The starting design is a 91-residue minibinder that lays the face of a β-sheet against its target, a plastocyanin-like protein from Pentapetalae. Structures and outcomes here are all computed, so read every effect on binding as a prediction, not a measurement.

Target sequence: MVHGRDPVLHDVGGGRQNWKPGVNFSDWSTHQHFYIGDWLYFGFDKNLYSVLEVNKSNQESCNEADFITNITKGGRDVFELKEARPYYFISGRGFCFQGMKLSVNVENTPPALPPSPGGSSFPPKFFGHSHLPMLVASVFWLFVG

Starting design: SSSKVAPMEVDGVILTATVYVRLDDDGDVDFDIIVKYKGKKGSVHEEKSKAEEVMEVTAIIKVDDVEVEVNVKATYKGDDEFDLEVEVEEL

The binder's second strand sets Tyr20 on the target's Pro7, Val8 and Leu9, and pairs Arg22 with the target's Asp11. Its third and fourth strands cover the target's Trp39, Tyr41 and Val78 and form salt bridges to the target's Arg16, Arg76 and Glu80. Each trial mutates the binder and is compared with the parent, the best design so far.

Trial 1 puts glutamate in place of Asp30 and glutamine in place of both Asp32 and His45. On this prediction, binding would be weaker. In the parent, Asp30 pairs with the target's Arg16, Asp32 rests on its Leu9 and Tyr41, and His45 lies against its Arg76. The variant has no reliable pose, so its new contacts are unknown.

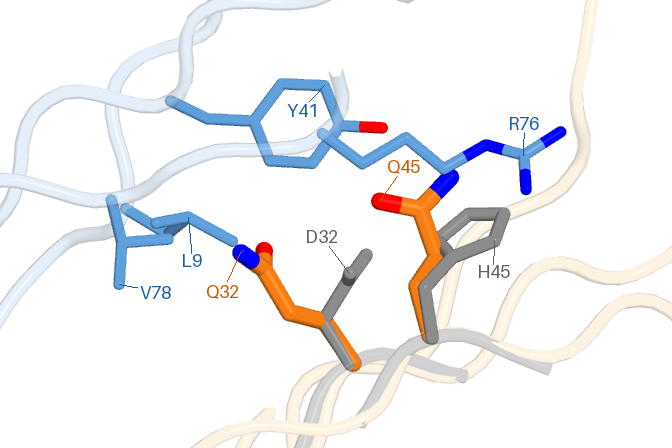
Glutamine in place of Asp32 and His45, overlaid on the parent's pose near the target's Leu9, Tyr41 and Arg76, with old side chains gray, new ones orange and target residues blue. Here and below, any dashes link polar atoms that lie close in one sampled model; some don't hold up in repeat predictions, and the text doesn't count them.

Trial 2 has tyrosine in place of Arg22, lysine in place of Asp30 and glutamine in place of Glu47. The variant is predicted to bind worse, and its placement is uncertain. The old residues formed salt bridges with the target's Asp11, Arg16 and Arg76, respectively. Losing these may be costly, and lysine could repel that Arg16.

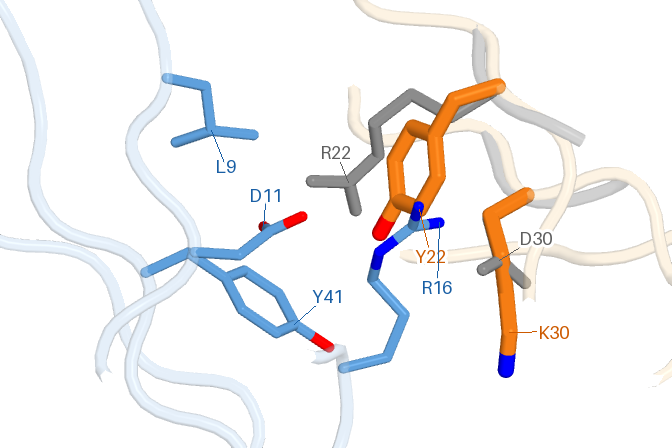
Tyrosine in place of Arg22 and lysine in place of Asp30, on the parent's pose near the target's Asp11 and Arg16.

When trial 3 is modeled, with glutamine in place of Arg22 and aspartate in place of His45, the complex is destabilized. The mutations remove the charge facing the target's Asp11 and the ring against its Arg76. Without a dependable pose, neither can be singled out.

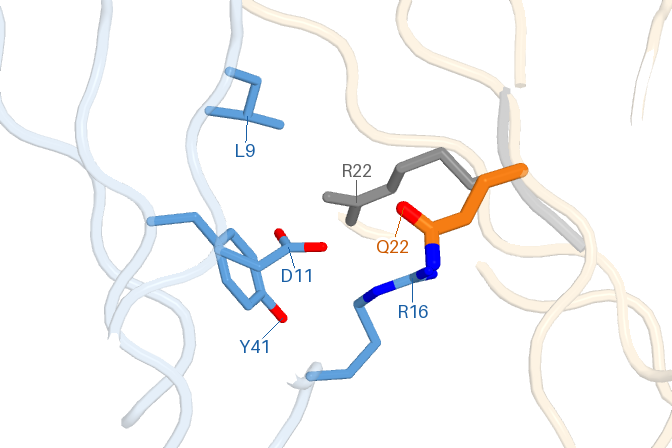
Glutamine in place of Arg22, on the parent's pose near the target's Asp11 and Arg16.

In trial 4, glutamine in place of Val5 and lysine in place of Asp30 would weaken predicted binding. Val5, on the first strand, only grazes the target's Asp6 and Pro7. The charge reversal facing the target's Arg16 seems the likelier cause, though no clear pose emerges to check it.

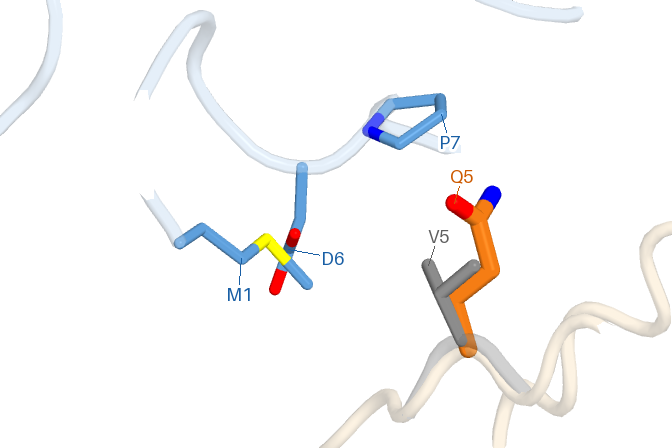
Glutamine in place of Val5, on the parent's pose near the target's Asp6 and Pro7.

Trial 5, with leucine in place of Tyr20 and histidine in place of Arg22, is expected to bind worse. Its pose is unresolved. Leucine lacks tyrosine's broad ring and the hydroxyl able to bond to the backbone of the target's Pro7, while histidine is a short, mostly neutral partner for the target's Asp11.

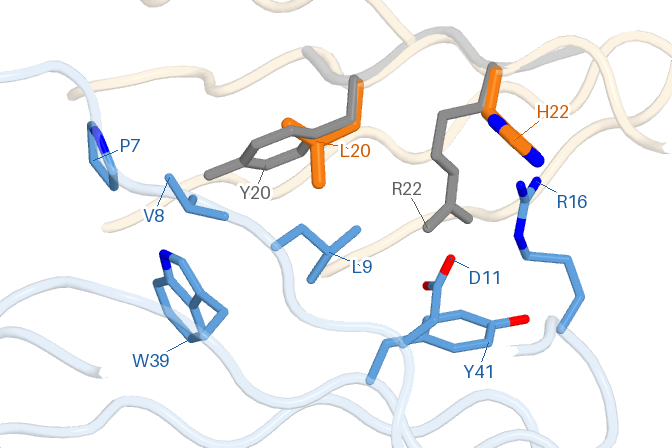
Leucine in place of Tyr20 and histidine in place of Arg22, on the parent's pose near the target's Pro7, Leu9 and Asp11.

With alanine in place of both Val5 and Asp30, trial 6 gives a less stable modeled complex. Alanine cannot keep the salt bridge to the target's Arg16 and offers less surface to its Pro7. Either could matter, as the variant has no trustworthy placement.

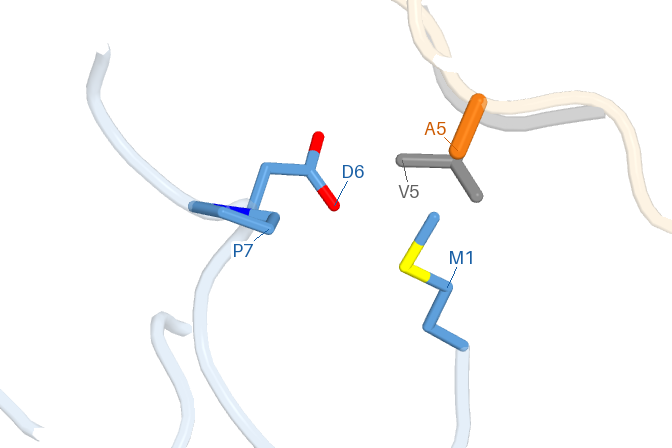
Alanine in place of Val5, on the parent's pose near the target's Asp6 and Pro7.

Trial 7 puts serine in place of Val5 and isoleucine in place of Tyr20. On this prediction, binding would weaken. Both mutations shrink side chains near the target's Pro7, plausibly leaving that loop poorly covered, but the model settles on no firm pose.

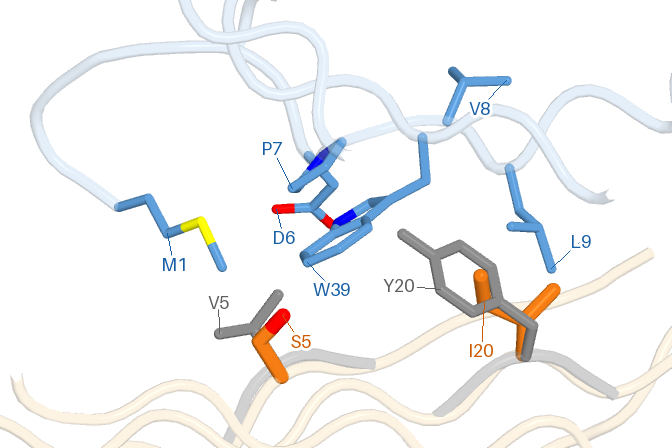
Serine in place of Val5 and isoleucine in place of Tyr20, on the parent's pose near the target's Pro7, Val8 and Leu9.

Trial 8, with alanine in place of Val5 and tyrosine in place of Asp32, is predicted to bind worse. A large ring may not fit where the short aspartate meets the target's Leu9 and Tyr41, although the pose is too uncertain to tell. The starting design is still the parent.

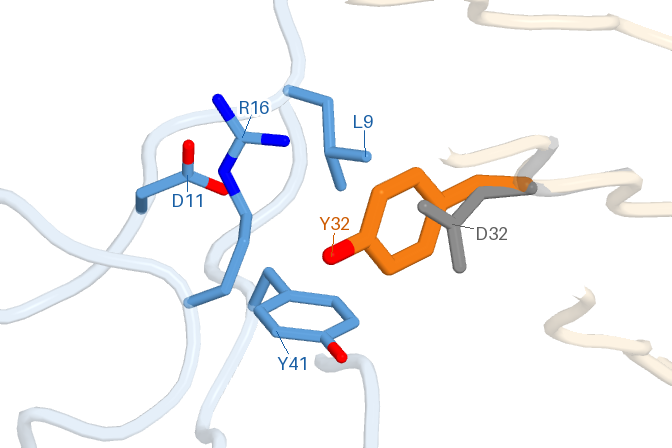
Tyrosine in place of Asp32, on the parent's pose near the target's Leu9 and Tyr41.

When trial 9 is modeled, with phenylalanine in place of Asp24 and isoleucine in place of Lys41, the complex is greatly stabilized. Phe24 packs against the target's Arg16, which aspartate only brushed. Ile41 keeps lysine's contact with the target's Trp39, though not its Val78, and an uncharged side chain probably suits this nonpolar patch. The binder's Tyr20 now reaches that tryptophan too, and its Arg22 no longer crowds the like-charged target Arg16. The two mutations share the credit and are carried forward.

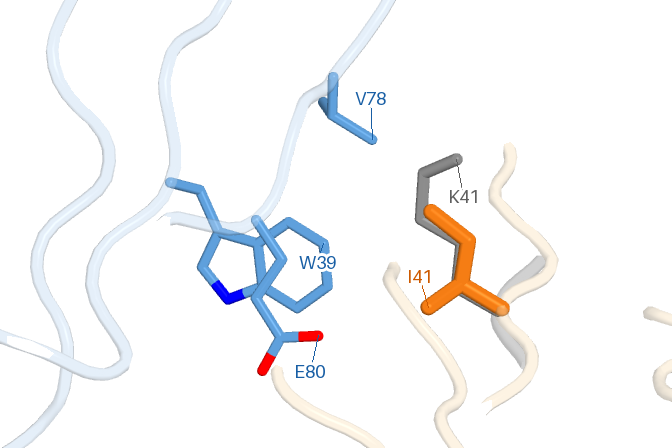
Isoleucine in place of Lys41, with the target's Trp39, Val78 and Glu80.

In trial 10, methionine in place of His45 and lysine in place of Glu81 would make predicted binding much weaker. Methionine still touches the target's Tyr41 and Arg76 but loses histidine's hydrogen bond to that arginine, and the binder's Asp32 slips off that tyrosine. Position 81 makes no lasting contact, so the lost bond is the more visible explanation, though added positive charge could contribute.

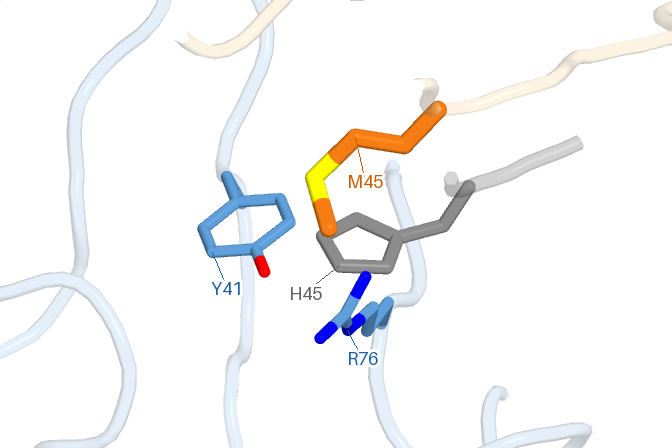
Methionine in place of His45, with the target's Tyr41 and Arg76.

Trial 11, with valine in place of Thr18 and phenylalanine in place of Tyr20, is predicted to bind better. Phe20 retains the packing on the target's Pro7, Val8, Leu9 and Trp39, and Val18 adds a light nonpolar touch nearby. Tyrosine's hydrogen bond to the backbone of that proline goes, but the binder's Ser3 now supplies one, suggesting that the ring matters more than the hydroxyl. This variant becomes the parent.

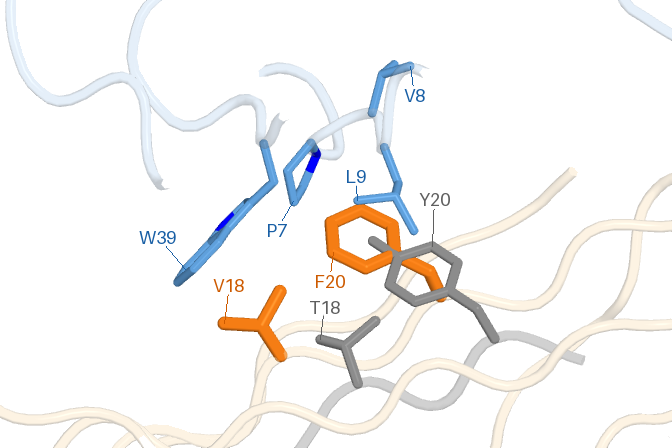
Valine in place of Thr18 and phenylalanine in place of Tyr20, with the target's Pro7, Val8, Leu9 and Trp39.

With leucine in place of Arg22 and valine in place of Ile34, trial 12 leaves the modeled complex about as stable. Leucine gives up the salt bridge to the target's Asp11, while valine still meets its Trp39 and Val78. The pose shifts, and a new backbone hydrogen bond between the binder's His45 and the target's Arg76 may compensate. The parent stays.

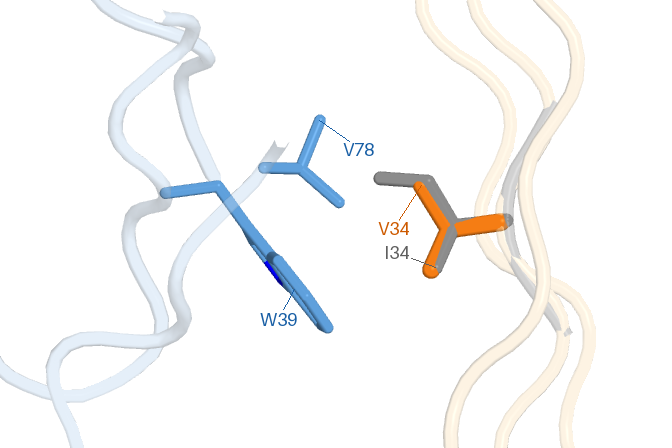
Valine in place of Ile34 near the target's Trp39 and Val78, with the parent overlaid on the new pose.

Trial 13 puts methionine in place of Arg22 and leucine in place of Ile41. On this prediction, binding would be little different, and neither is kept. Leucine rests on the target's Trp39 as isoleucine did. The binder shifts and its His45 gains a hydrogen bond to the target's Tyr41. The salt bridge to the target's Asp11 again appears dispensable.

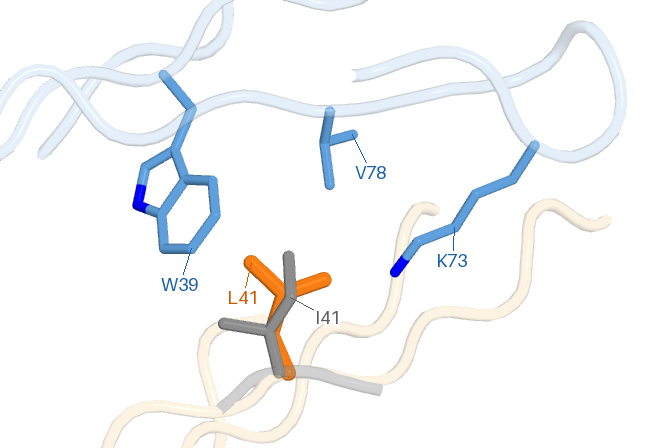
Leucine in place of Ile41, with the target's Trp39, Lys73 and Val78.

Trial 14, with valine in place of Lys36 and lysine in place of Glu81, is expected to bind worse. Lys36 lays its chain on the target's Trp39 and pairs its charge with the target's Glu80. Valine keeps only the tryptophan contact, and the binder docks differently. The missing bridge is a plausible cause, but the non-contacting Lys81 cannot be excluded.

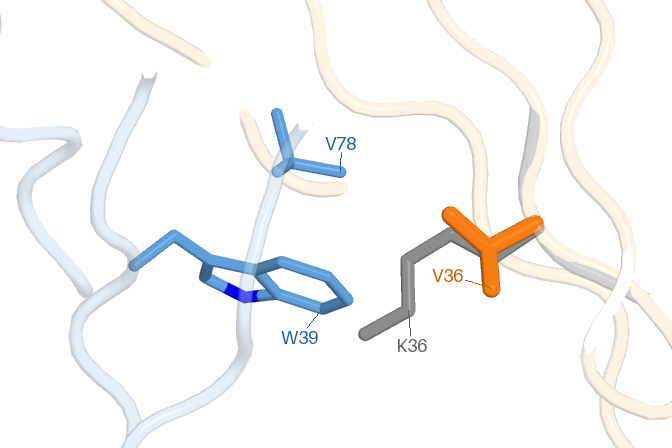
Valine in place of Lys36 near the target's Trp39 and Val78, with the parent overlaid on the new pose.

When trial 15 is modeled, with leucine in place of Val18, isoleucine in place of Phe20 and glutamine in place of Asp80, stability is roughly unchanged. The pose differs, however: Ile20 moves to the target's Leu9, Asp11 and Tyr41, while Leu18 covers its Leu9, Trp39 and Val78, perhaps standing in for the lost ring. Position 80 stays clear of the target. The parent is retained.

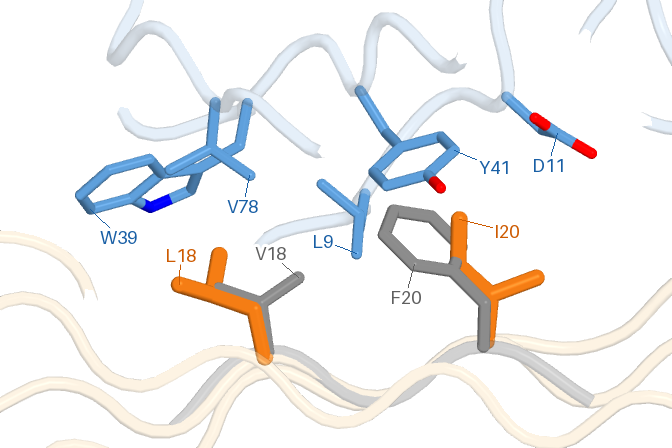
Leucine in place of Val18 and isoleucine in place of Phe20 near the target's Leu9, Trp39 and Tyr41, with the parent overlaid on the new pose.

In trial 16, asparagine in place of Ser3, tyrosine in place of Glu47 and leucine in place of Asp80 would weaken predicted binding. The pose shifts. Asn3 touches the target's Asp6 and Pro7 without serine's hydrogen bond, and Tyr47 only skims the target's Arg16, with which glutamate pairs in this parent. Either polar loss could matter; Leu80 makes no steady contact.

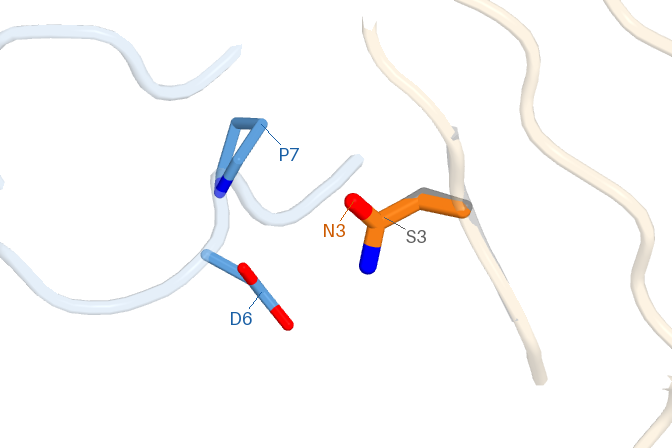
Asparagine in place of Ser3 near the target's Asp6 and Pro7, with the parent overlaid on the new pose.

Trial 17, with glutamine in place of Arg22, aspartate in place of Phe24 and glutamate in place of Asp25, is predicted to bind better and becomes the parent. Gln22 hydrogen-bonds to the target's Asp11, while positions 24 and 25 make no steady contact. As the pose shifts, the target's Arg16 trades the binder's Asp28 and Glu47 for its Asp32 and packs against its Asp30, and the binder's His45 bonds to the backbone of the target's Arg76. Removing a nearby positive charge may ease this rearrangement, though Gln22 was also in the weaker variant of trial 3, so context matters.

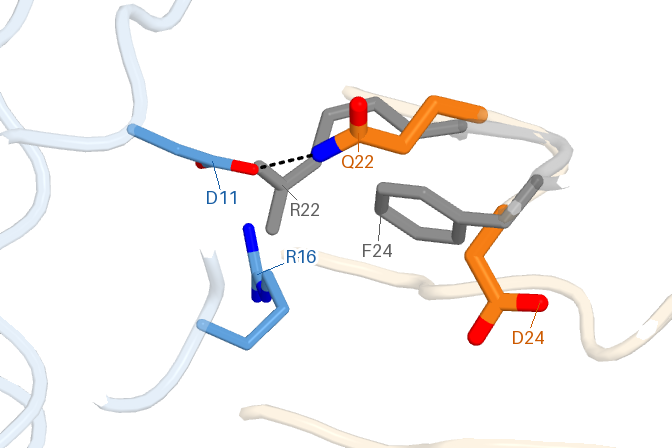
Glutamine in place of Arg22 and aspartate in place of Phe24 near the target's Asp11 and Arg16, with the parent overlaid on the new pose.

With isoleucine in place of Phe20 and methionine in place of Glu53, trial 18 gives a much less stable modeled complex. The binder adopts another pose, in which Ile20 touches the target's Leu9 and Tyr41 but leaves its Pro7, Val8 and Trp39. Position 53 is away from the interface, so the lost ring is the likely cause, here without the Leu18 of trial 15 to compensate.

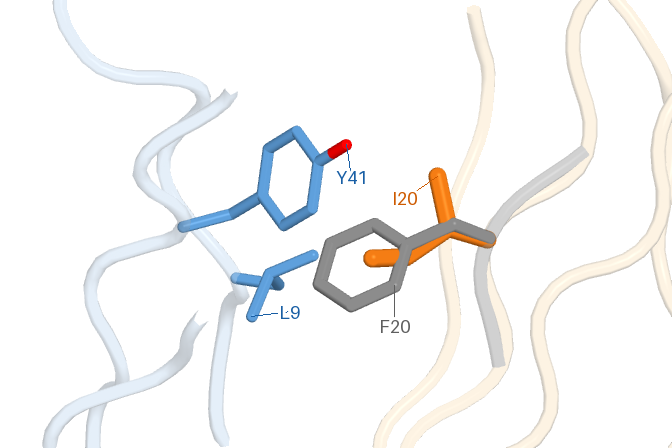
Isoleucine in place of Phe20 near the target's Leu9 and Tyr41, with the parent overlaid on the new pose.

Trial 19 puts tyrosine in place of Ile34, phenylalanine in place of Ile41 and tryptophan in place of Glu56. On this prediction, binding would be weaker. Tyr34 leaves the target's Trp39, keeps its Val78 and bonds to the backbone of its Arg76. Phe41 covers that tryptophan and valine, and Trp56 finds no steady partner. The changed pose suggests that two rings are too bulky for the original fit.

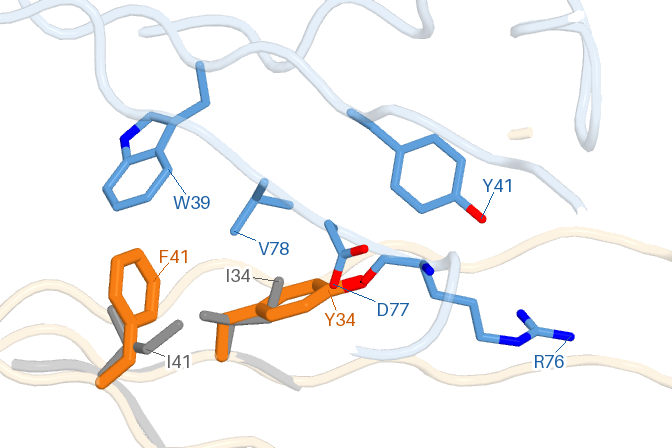
Tyrosine in place of Ile34 and phenylalanine in place of Ile41 near the target's Trp39, Arg76 and Val78, with the parent overlaid on the new pose.

The best design overall comes from trial 17. It differs from the start by Val18, Phe20, Gln22, Glu25 and Ile41, and is predicted to bind far better, with a confidently modeled interface.

Final design: SSSKVAPMEVDGVILTAVVFVQLDEDGDVDFDIIVKYKGKIGSVHEEKSKAEEVMEVTAIIKVDDVEVEVNVKATYKGDDEFDLEVEVEEL

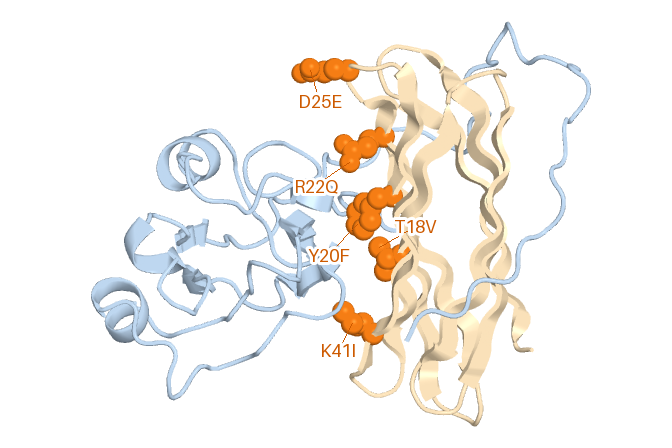
The final complex, with the target pale blue, the binder pale orange and side chains that differ from the start as orange spheres.

Although no mutation was tested alone, the predictions favor a nonpolar core edged by polar contacts. The core is an aromatic ring at binder position 20, spanning the target's Pro7 to Leu9 and Trp39, with compact aliphatic residues at 34 and 41 on that tryptophan. Around it, the binder's Ser3 bonds to the backbone of the target's Pro7, neutral Gln22 meets the target's Asp11, acids at 30 and 32 hold the target's Arg16, Lys36 pairs with the target's Glu80, and His45 bonds to the target's Arg76. The predictions argue against losing the ring at 20 without compensation, placing rings at both 34 and 41, putting positive charge at 30, or giving up the polar side chains at 36 and 45.